# A nanobody against the Ig-like C2-type domain of human CD48

Target, the CD48 domain: PKPVIKIEKIEDMDDNCYLKLSCVIPGESVNYTWYGDKRPFPKELQNSVLETTLMPHNYSRCYTCQVSNSVSSKNGTVCLS

Binder, the starting nanobody (VHH): QVQLVESGGGLVQAGGSLRLSCAASGSTSRFFLQGWYRQAPGKQRELVATIFFVGVTYYADSVKGRFTISRDNAKNTVYLQMNSLKPEDTAVYYCRHALFGEDGYIKYWGQGTQVTVSS

Structure prediction before any mutation:
Amino acid sequence: PKPVIKIEKIEDMDDNCYLKLSCVIPGESVNYTWYGDKRPFPKELQNSVLETTLMPHNYSRCYTCQVSNSVSSKNGTVCLS
Amino acid sequence: QVQLVESGGGLVQAGGSLRLSCAASGSTSRFFLQGWYRQAPGKQRELVATIFFVGVTYYADSVKGRFTISRDNAKNTVYLQMNSLKPEDTAVYYCRHALFGEDGYIKYWGQGTQVTVSS
């Protein structure tokens, strides 16, 4: 089964927008990798929850969560624009 | 020049329903997100519901299952259907739309509409 990305929180800030996403997969212990439109997020952000800031001129339209174990990997994607 | 105008507020008994509308005028831009905030007396303004350009929605935990946000692009109007209202929902409700433009994160606010839920 593919992971599902849930928007946990959105918070309006003066010049940008805080976003908290969770990557939900039923019943499995897996490794998580998050990607924006073109680049992986830093290693310290590799868990089931991604906290990020949407900045003018530097934000991803789509977010992908890759879940993996020793034998396979699956992706889920949410696009906001 | 974008202007947002809320309507639909009023006084309602607990358990009742109201539908708020937010009509946008003067806009040629596509908003990244559109939605509703509320502010009760003596409290911070809090996010209630948001709908993104692509149609994905977000709700605060306190209103999940009771409130529904929707959008009519032909009328340039966003709605908040509020069911099973509680006295705790009493607040001024503000429409807020935002986009990313050349000059940064641009936000537009309505003037607010009062919702009062009596017990």

## The site

The nanobody faces a CD48 strand running from Ile7 to Asp12, the loop leading on to Cys17, a patch formed by Leu54, Met55, Pro56 and Tyr59, and the C-terminal stretch from Val78 to Ser81. Residues are numbered sequentially along each chain, not by an antibody scheme.

All structures and outcomes here are computed, so any claim about binding rests on a predicted interface and not on an experiment. Each step mutates the parent, meaning the best design so far, and is compared with it.

## CDR2 and the target's C-terminal end

Q: In step 1, what does V54T in CDR2 do?

A: It ranks worse, and the parent stays. The binder's Val54 rests against CD48 Leu80 and Ser81. Threonine keeps the branched shape but trades a methyl for a hydroxyl. The variant cannot be placed reliably on the target, so its contacts offer no explanation.

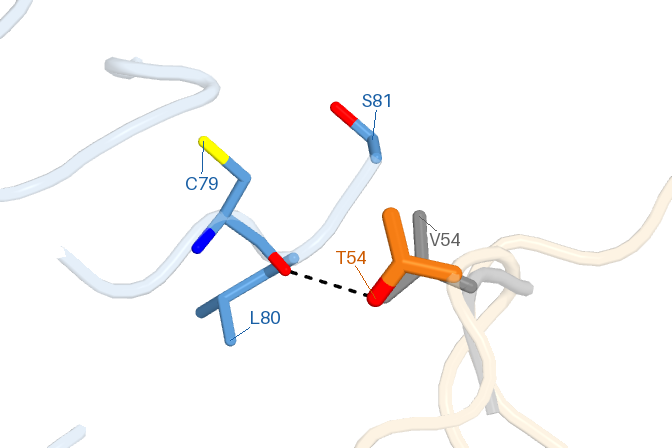
V54T beside CD48 Cys79, Leu80 and Ser81, with the old side chain gray, the new one orange and target residues blue. Throughout, dashed lines are the polar contacts of just the one model drawn; only those that persist from model to model count as bonds in the text.

Q: Step 2 tries F52H, also in CDR2. How does it fare?

A: The modelled interface deteriorates sharply, leaving no trustworthy binding arrangement. In the parent, Phe52 lies on a hydrophobic cluster of CD48 Ile7, Ile10 and Leu80. A smaller, polar ring is probably a poor match for these aliphatic side chains.

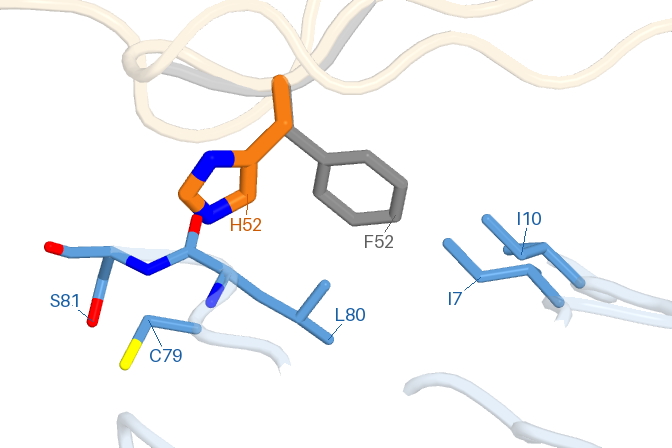
F52H, with the variant laid onto the parent's pose, near CD48 Ile7, Ile10 and Leu80.

Q: What happens when step 3 combines F52I in CDR2 with G101E in CDR3?

A: The pair is predicted to be deleterious and is dropped. Isoleucine removes the ring from the same cluster, while glutamate adds charge at a glycine that has no consistent contact with CD48. The variant's position is uncertain, and this step cannot separate the two effects.

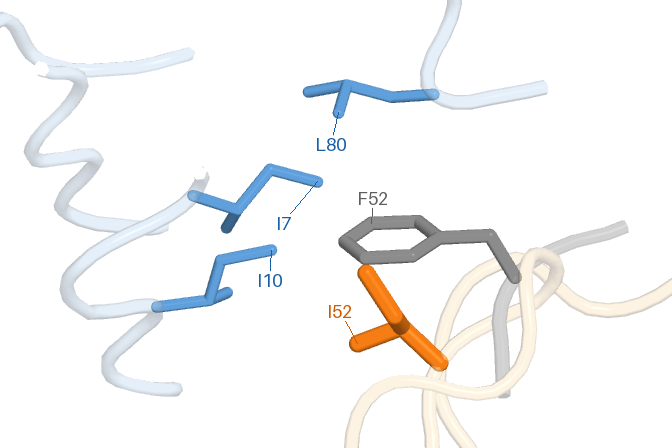
F52I with CD48 Ile7, Ile10 and Leu80.

Q: How does F53Q in CDR2 compare in step 4?

A: It ranks better and becomes the parent. Phe53 only grazes CD48 Leu80, whereas Gln53 lies against the target's Ser81 and forms a backbone-to-backbone hydrogen bond with Leu80. The binder's Val54 gains such a bond to Leu80 too, and its Thr50 now meets CD48 Ile10. Since the new bonds use main-chain atoms, glutamine probably helps by letting the loop settle against the target.

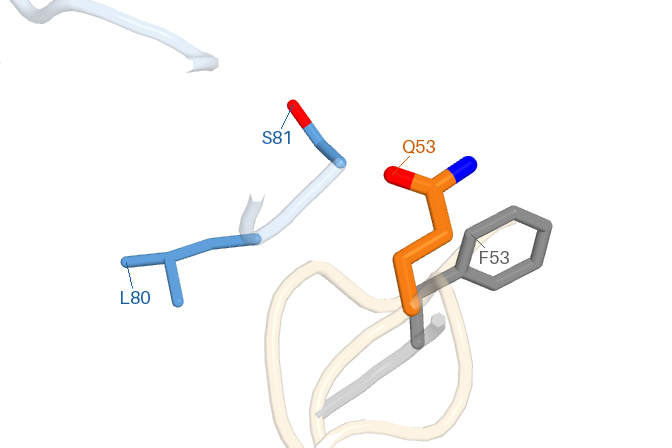
F53Q with CD48 Leu80 and Ser81.

## CDR3 and the aromatic residues of CDR2

Q: Step 5 makes R96Y in CDR3. What follows?

A: The modelled interface deteriorates, so Arg96 stays. The arginine touches CD48 Asp12 and forms a salt bridge with it, while the uncharged tyrosine finds no lasting partner. The binder's Lys107 picks up a salt bridge to Asp12, apparently without making good the loss.

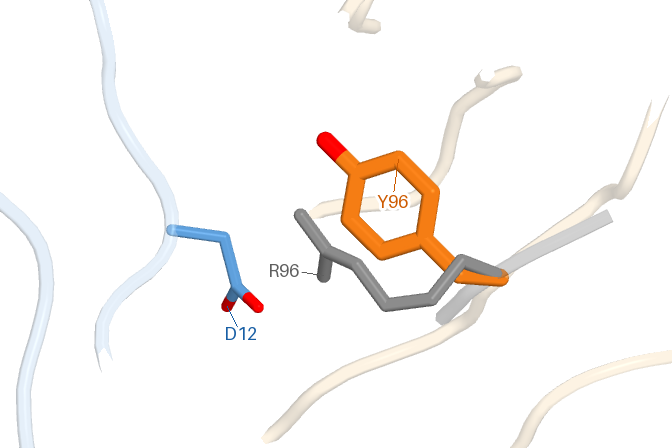
R96Y with CD48 Asp12.

Q: What is the effect of F100N in CDR3, in step 6?

A: This variant ranks far worse. The binder's Phe100 spans CD48 Leu54, Met55, Pro56 and Tyr59, but asparagine reaches only Pro56 and Tyr59. The binder's Phe32 also loses the target's Leu80. A small polar amide likely covers this largely hydrophobic patch poorly.

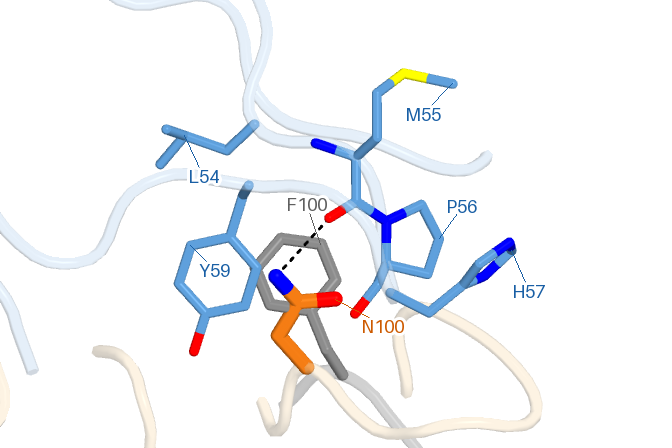
F100N with CD48 Leu54, Met55, Pro56, His57 and Tyr59.

Q: Step 7 tests F52I alone, on the parent carrying Gln53. What is the result?

A: It is predicted to be strongly deleterious. Ile52 keeps CD48 Ile10 and Leu80 but loses Ile7. The binder's Gln53 and Val54 both lose their backbone bonds to Leu80, and its Phe32 leaves the target's Ser81. New contacts from binder Val56 to CD48 Ile7 and from Lys107 to CD48 Asp14 do not compensate. Taken with the histidine result, this suggests that the position needs both nonpolar character and a broad ring to support CDR2.

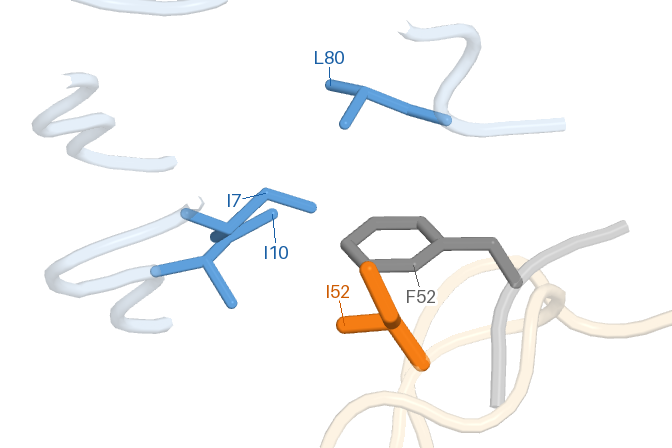
F52I with CD48 Ile7, Ile10 and Leu80.

Q: How does F100P do in step 8?

A: The modelled interface deteriorates greatly. Of the patch that Phe100 covers, proline merely brushes CD48 Pro56. The binder's Tyr105 shifts toward Pro56, giving up its hydrogen bond to the target's Asp12 and its contact with Asp15, and Phe32 again loses CD48 Leu80. Binder Tyr37 and Lys107 gain interactions with Asp12, but Phe100 is retained. Proline is nonpolar, yet probably too short and too restrictive for this loop.

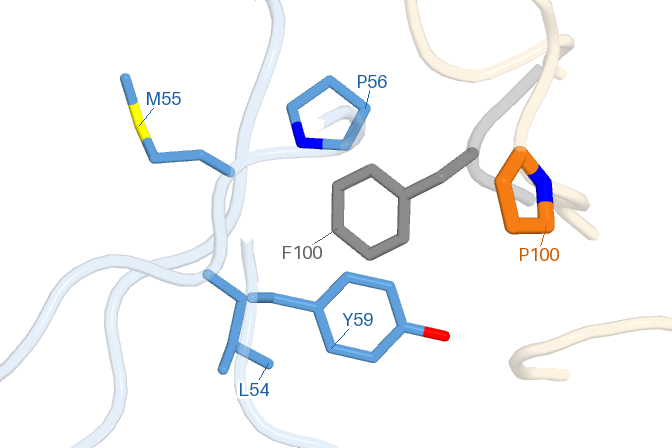
F100P with CD48 Leu54, Met55, Pro56 and Tyr59.

Q: Step 9 pairs T50V with Y58R in CDR2. How does the pair rank?

A: Far worse than the parent. Val50 does not maintain the threonine's contact with CD48 Ile10. Tyr58 lies along the target's Ile7, Lys9 and Ile10, whereas Arg58 keeps only Ile7, adding a hydrogen bond to its backbone. Lost strand coverage and a positive charge near Lys9 are plausible costs, but neither mutation can be blamed individually.

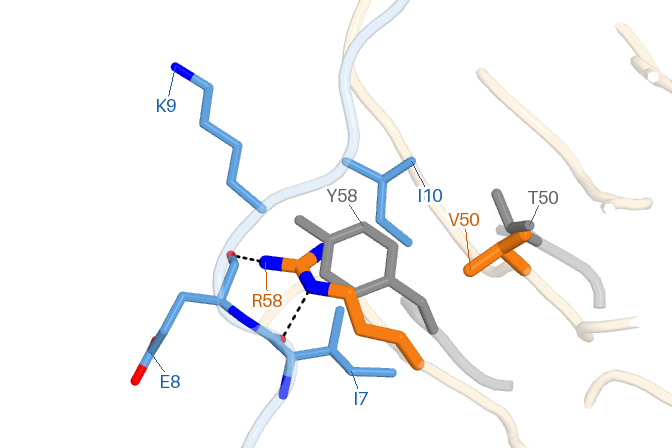
Y58R and T50V with CD48 Ile7, Glu8, Lys9 and Ile10.

## The CDR3 loop and the edges of CDR2

Q: What does G104L in CDR3 change in step 10?

A: It is predicted to be neutral, and the parent is kept. Glycine and leucine alike only skim CD48 Pro56, so the added hydrophobic bulk seems to find little to bury against.

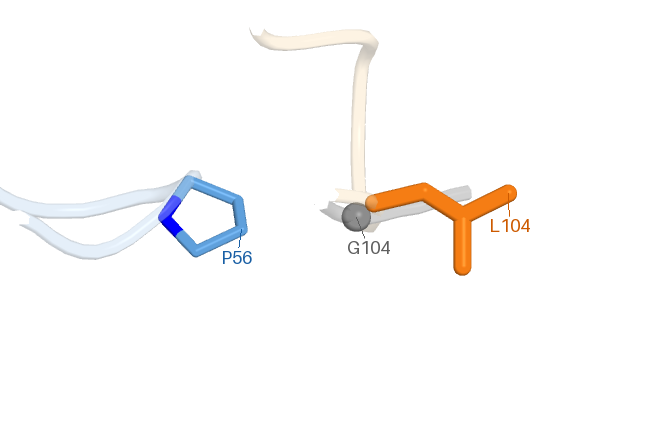
G104L with CD48 Pro56.

Q: In step 11, what comes of Q53N?

A: The variant ranks worse. Asn53 preserves the backbone bond to CD48 Leu80 and the contact with Ser81, but the neighboring Val54 loses its own bond to Leu80. The binder's Tyr58 gains a hydrogen bond to the backbone of CD48 Glu8. The shorter amide may seat the loop differently, so Gln53 is carried on.

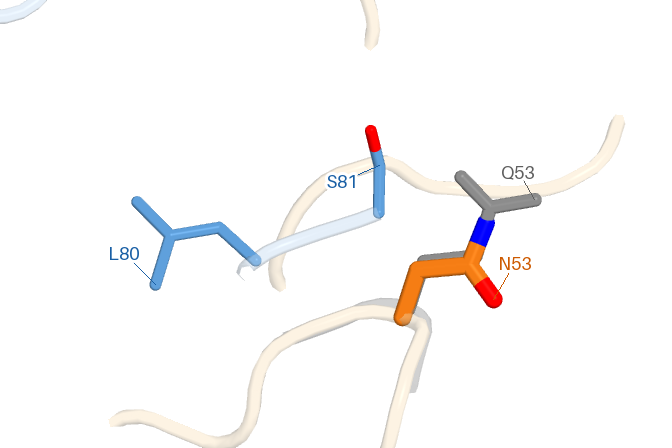
Q53N with CD48 Leu80 and Ser81.

Q: Step 12 introduces F100L. Where does it stand?

A: About level with the parent, which keeps Phe100. Leucine contacts CD48 Pro56 and Tyr59 and gives up Leu54 and Met55, just as asparagine does. Their different outcomes suggest that a sizeable nonpolar side chain matters more here than spanning the whole patch.

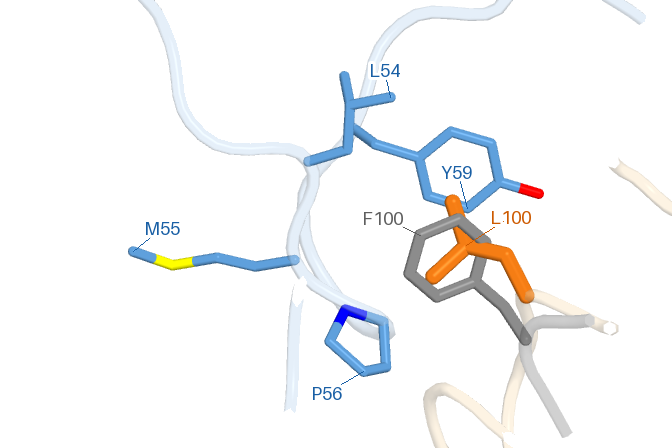
F100L with CD48 Leu54, Met55, Pro56 and Tyr59.

Q: What does Y58D do in step 13?

A: It is predicted to be deleterious. Aspartate loses CD48 Ile7 and hardly reaches Lys9 or Ile10, and the nanobody shifts on the target. Binder Phe32 leaves CD48 Ser81 and gains Ile10 and Cys17, while Leu33 meets CD48 Asp12. Binder Thr50 and Phe52 lose the target's Ile10 and Leu80, respectively. The tyrosine ring appears to steady the nanobody along the strand in a way that a charge opposite to Lys9 cannot.

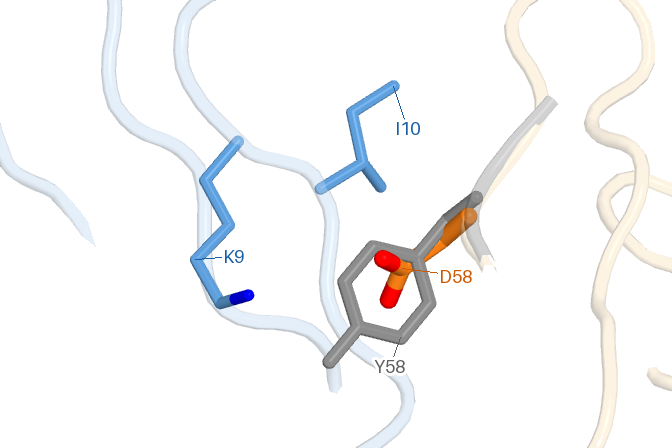
Y58D, with the old binder laid onto the new pose, near CD48 Lys9 and Ile10.

Q: Step 14 joins V56W in CDR2 with F100H in CDR3. What is the outcome?

A: The design ranks far worse and has no dependable placement on CD48. Val56 sits at the fringe of the target's Ile7 and Cys79, where tryptophan might be too bulky. Histidine puts a polar ring where Phe100 covers its patch. Either or both could be responsible.

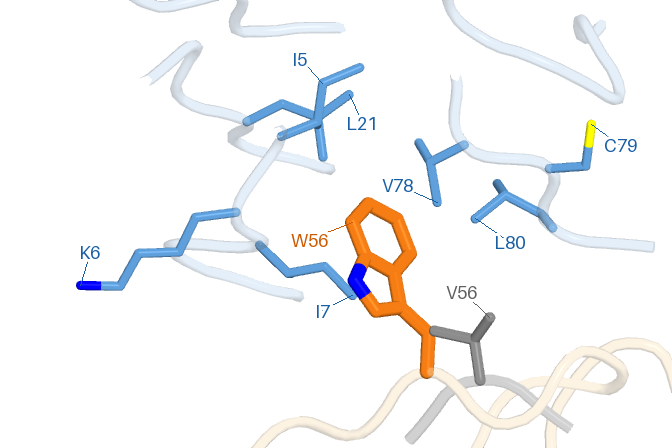
V56W near CD48 Ile7, Val78, Cys79 and Leu80.

## CDR1 and its neighboring loops

Q: How do L33M in CDR1 and D103G in CDR3 fare together in step 15?

A: The modelled interface improves, and both mutations pass into the new parent. Leu33 is only in glancing contact with CD48 Cys17, while the longer, flexible methionine settles against it. Neither Asp103 nor Gly103 engages the target consistently, though the change removes a negative charge and may free the loop. Binder Thr50 loses CD48 Ile10. The Cys17 contact is the visible gain, but the credit belongs to the pair.

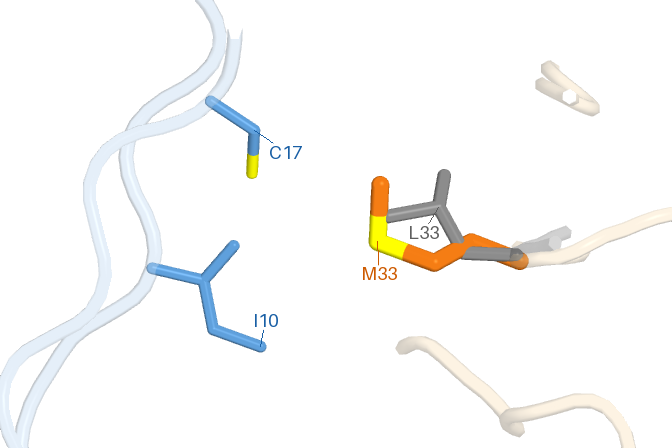
L33M with CD48 Ile10 and Cys17.

Q: What about G104E, in step 16?

A: The ranking is essentially unchanged, and Gly104 stays. Glutamate, like glycine, just brushes CD48 Pro56, and the binder's Tyr37 gains a contact with the target's Asp12. With both leucine and glutamate tolerated, this side chain probably contributes little to the interface.

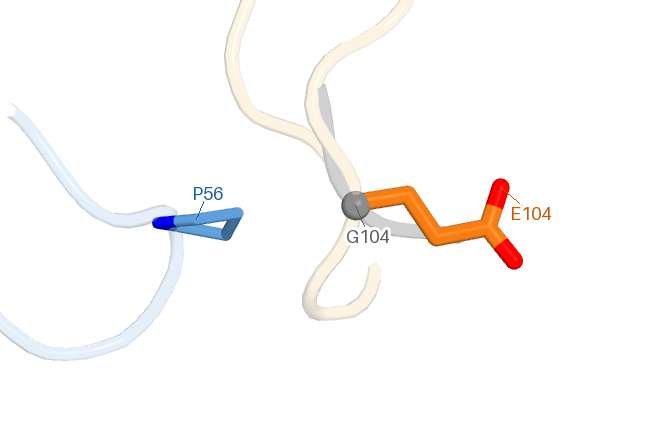
G104E with CD48 Pro56.

Q: Step 17 makes Y105R in CDR3. How does it compare?

A: It ranks worse and is set aside. Tyr105 hydrogen-bonds to CD48 Asp12 and lies against Asp12, Asp15, Asn16 and Cys17. Arginine forms a salt bridge with Asp12 and bonds to the backbones of the target's Met13 and Asn16, but retains close packing only with Asp15. Binder Lys107 loses its bond to the Met13 backbone, while Tyr37 gains contact with Asp12. Even on this acidic loop, the ring's fit seems worth more than another positive charge.

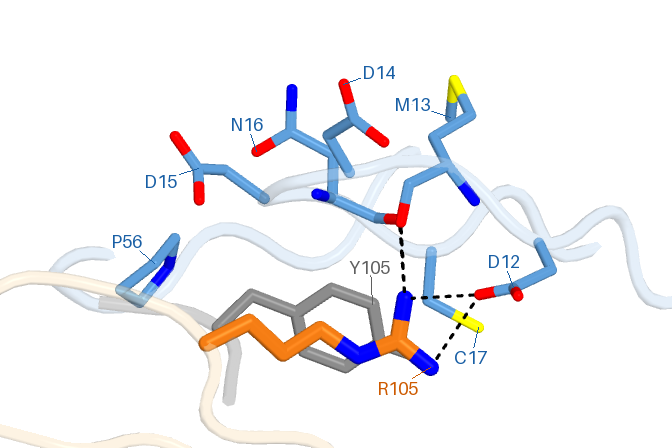
Y105R with CD48 Asp12, Met13, Asp15, Asn16 and Cys17.

Q: In step 18, what does V54S in CDR2 do?

A: It is predicted to be beneficial and joins the parent. Ser54 keeps valine's backbone bond to CD48 Leu80 and its contacts with Leu80 and Ser81, and adds hydrogen bonds to the backbones of Cys79 and Leu80. The binder's Val56 now rests on the target's Val78. Threonine also has a hydroxyl, yet ranked worse in step 1. Its extra methyl may get in the way, although that parent also lacked Gln53, Met33 and Gly103.

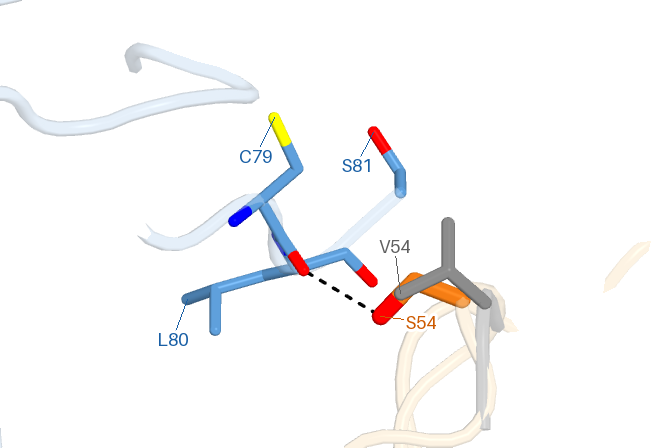
V54S with CD48 Cys79, Leu80 and Ser81.

Q: Step 19 tests F100H alone. What happens?

A: The modelled interface deteriorates markedly, so Phe100 remains. Histidine touches CD48 Pro56 and Tyr59 and hydrogen-bonds to the latter, but loses Leu54 and Met55. As with proline, the binder's Tyr105 moves toward Pro56 and loses its bond to CD48 Asp12 and its contact with Asp15. Since leucine is tolerated, polarity is a likelier problem than reduced reach.

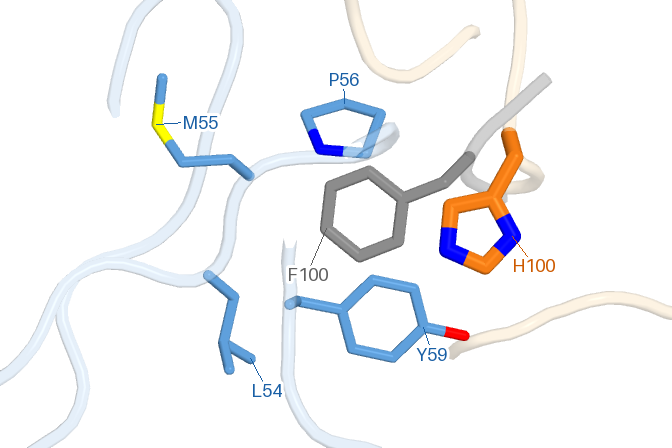
F100H with CD48 Leu54, Met55, Pro56 and Tyr59.

## The whole interface

The best design is the one from step 18, carrying L33M, F53Q, V54S and D103G. It ranks far better than the starting nanobody, and its interface is predicted with confidence.

Final sequence: QVQLVESGGGLVQAGGSLRLSCAASGSTSRFFMQGWYRQAPGKQRELVATIFQSGVTYYADSVKGRFTISRDNAKNTVYLQMNSLKPEDTAVYYCRHALFGEGGYIKYWGQGTQVTVSS

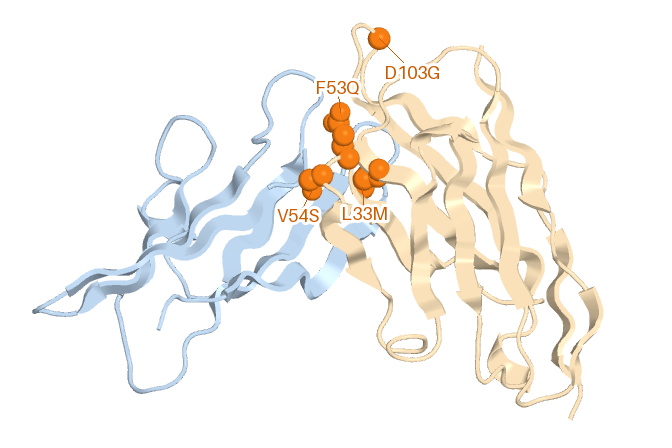
The final complex, with CD48 pale blue, the nanobody pale orange and the side chains that differ from the start as orange spheres.

Against this site, the predictions favor broad nonpolar side chains at the main anchors: Phe52 on CD48 Ile7, Ile10 and Leu80, and Phe100, or equally leucine, on the patch around the target's Pro56 and Tyr59. They favor Tyr58 along the target's Ile7 to Ile10 strand and Tyr105 against its acidic loop. Binder Phe32 and Leu47 add hydrophobic contact but are untested, and Met33, on CD48 Cys17, is supported only together with Gly103.

For polar contacts, the predictions favor Gln53 and a small, unbranched Ser54 that let CDR2 bond to the target's C-terminal backbone. They also favor Arg96 opposite CD48 Asp12, joined in the final model by the binder's Tyr37, Tyr105 and Lys107. Binder position 104 appears permissive.

They disfavor histidine or isoleucine at binder position 52, asparagine at 53, polar residues or proline at 100, loss of the charge at 96, and trading the tyrosines at 58 or 105 for charged side chains. New hydrogen bonds are favored where they preserve the existing packing, and generally not where they replace it.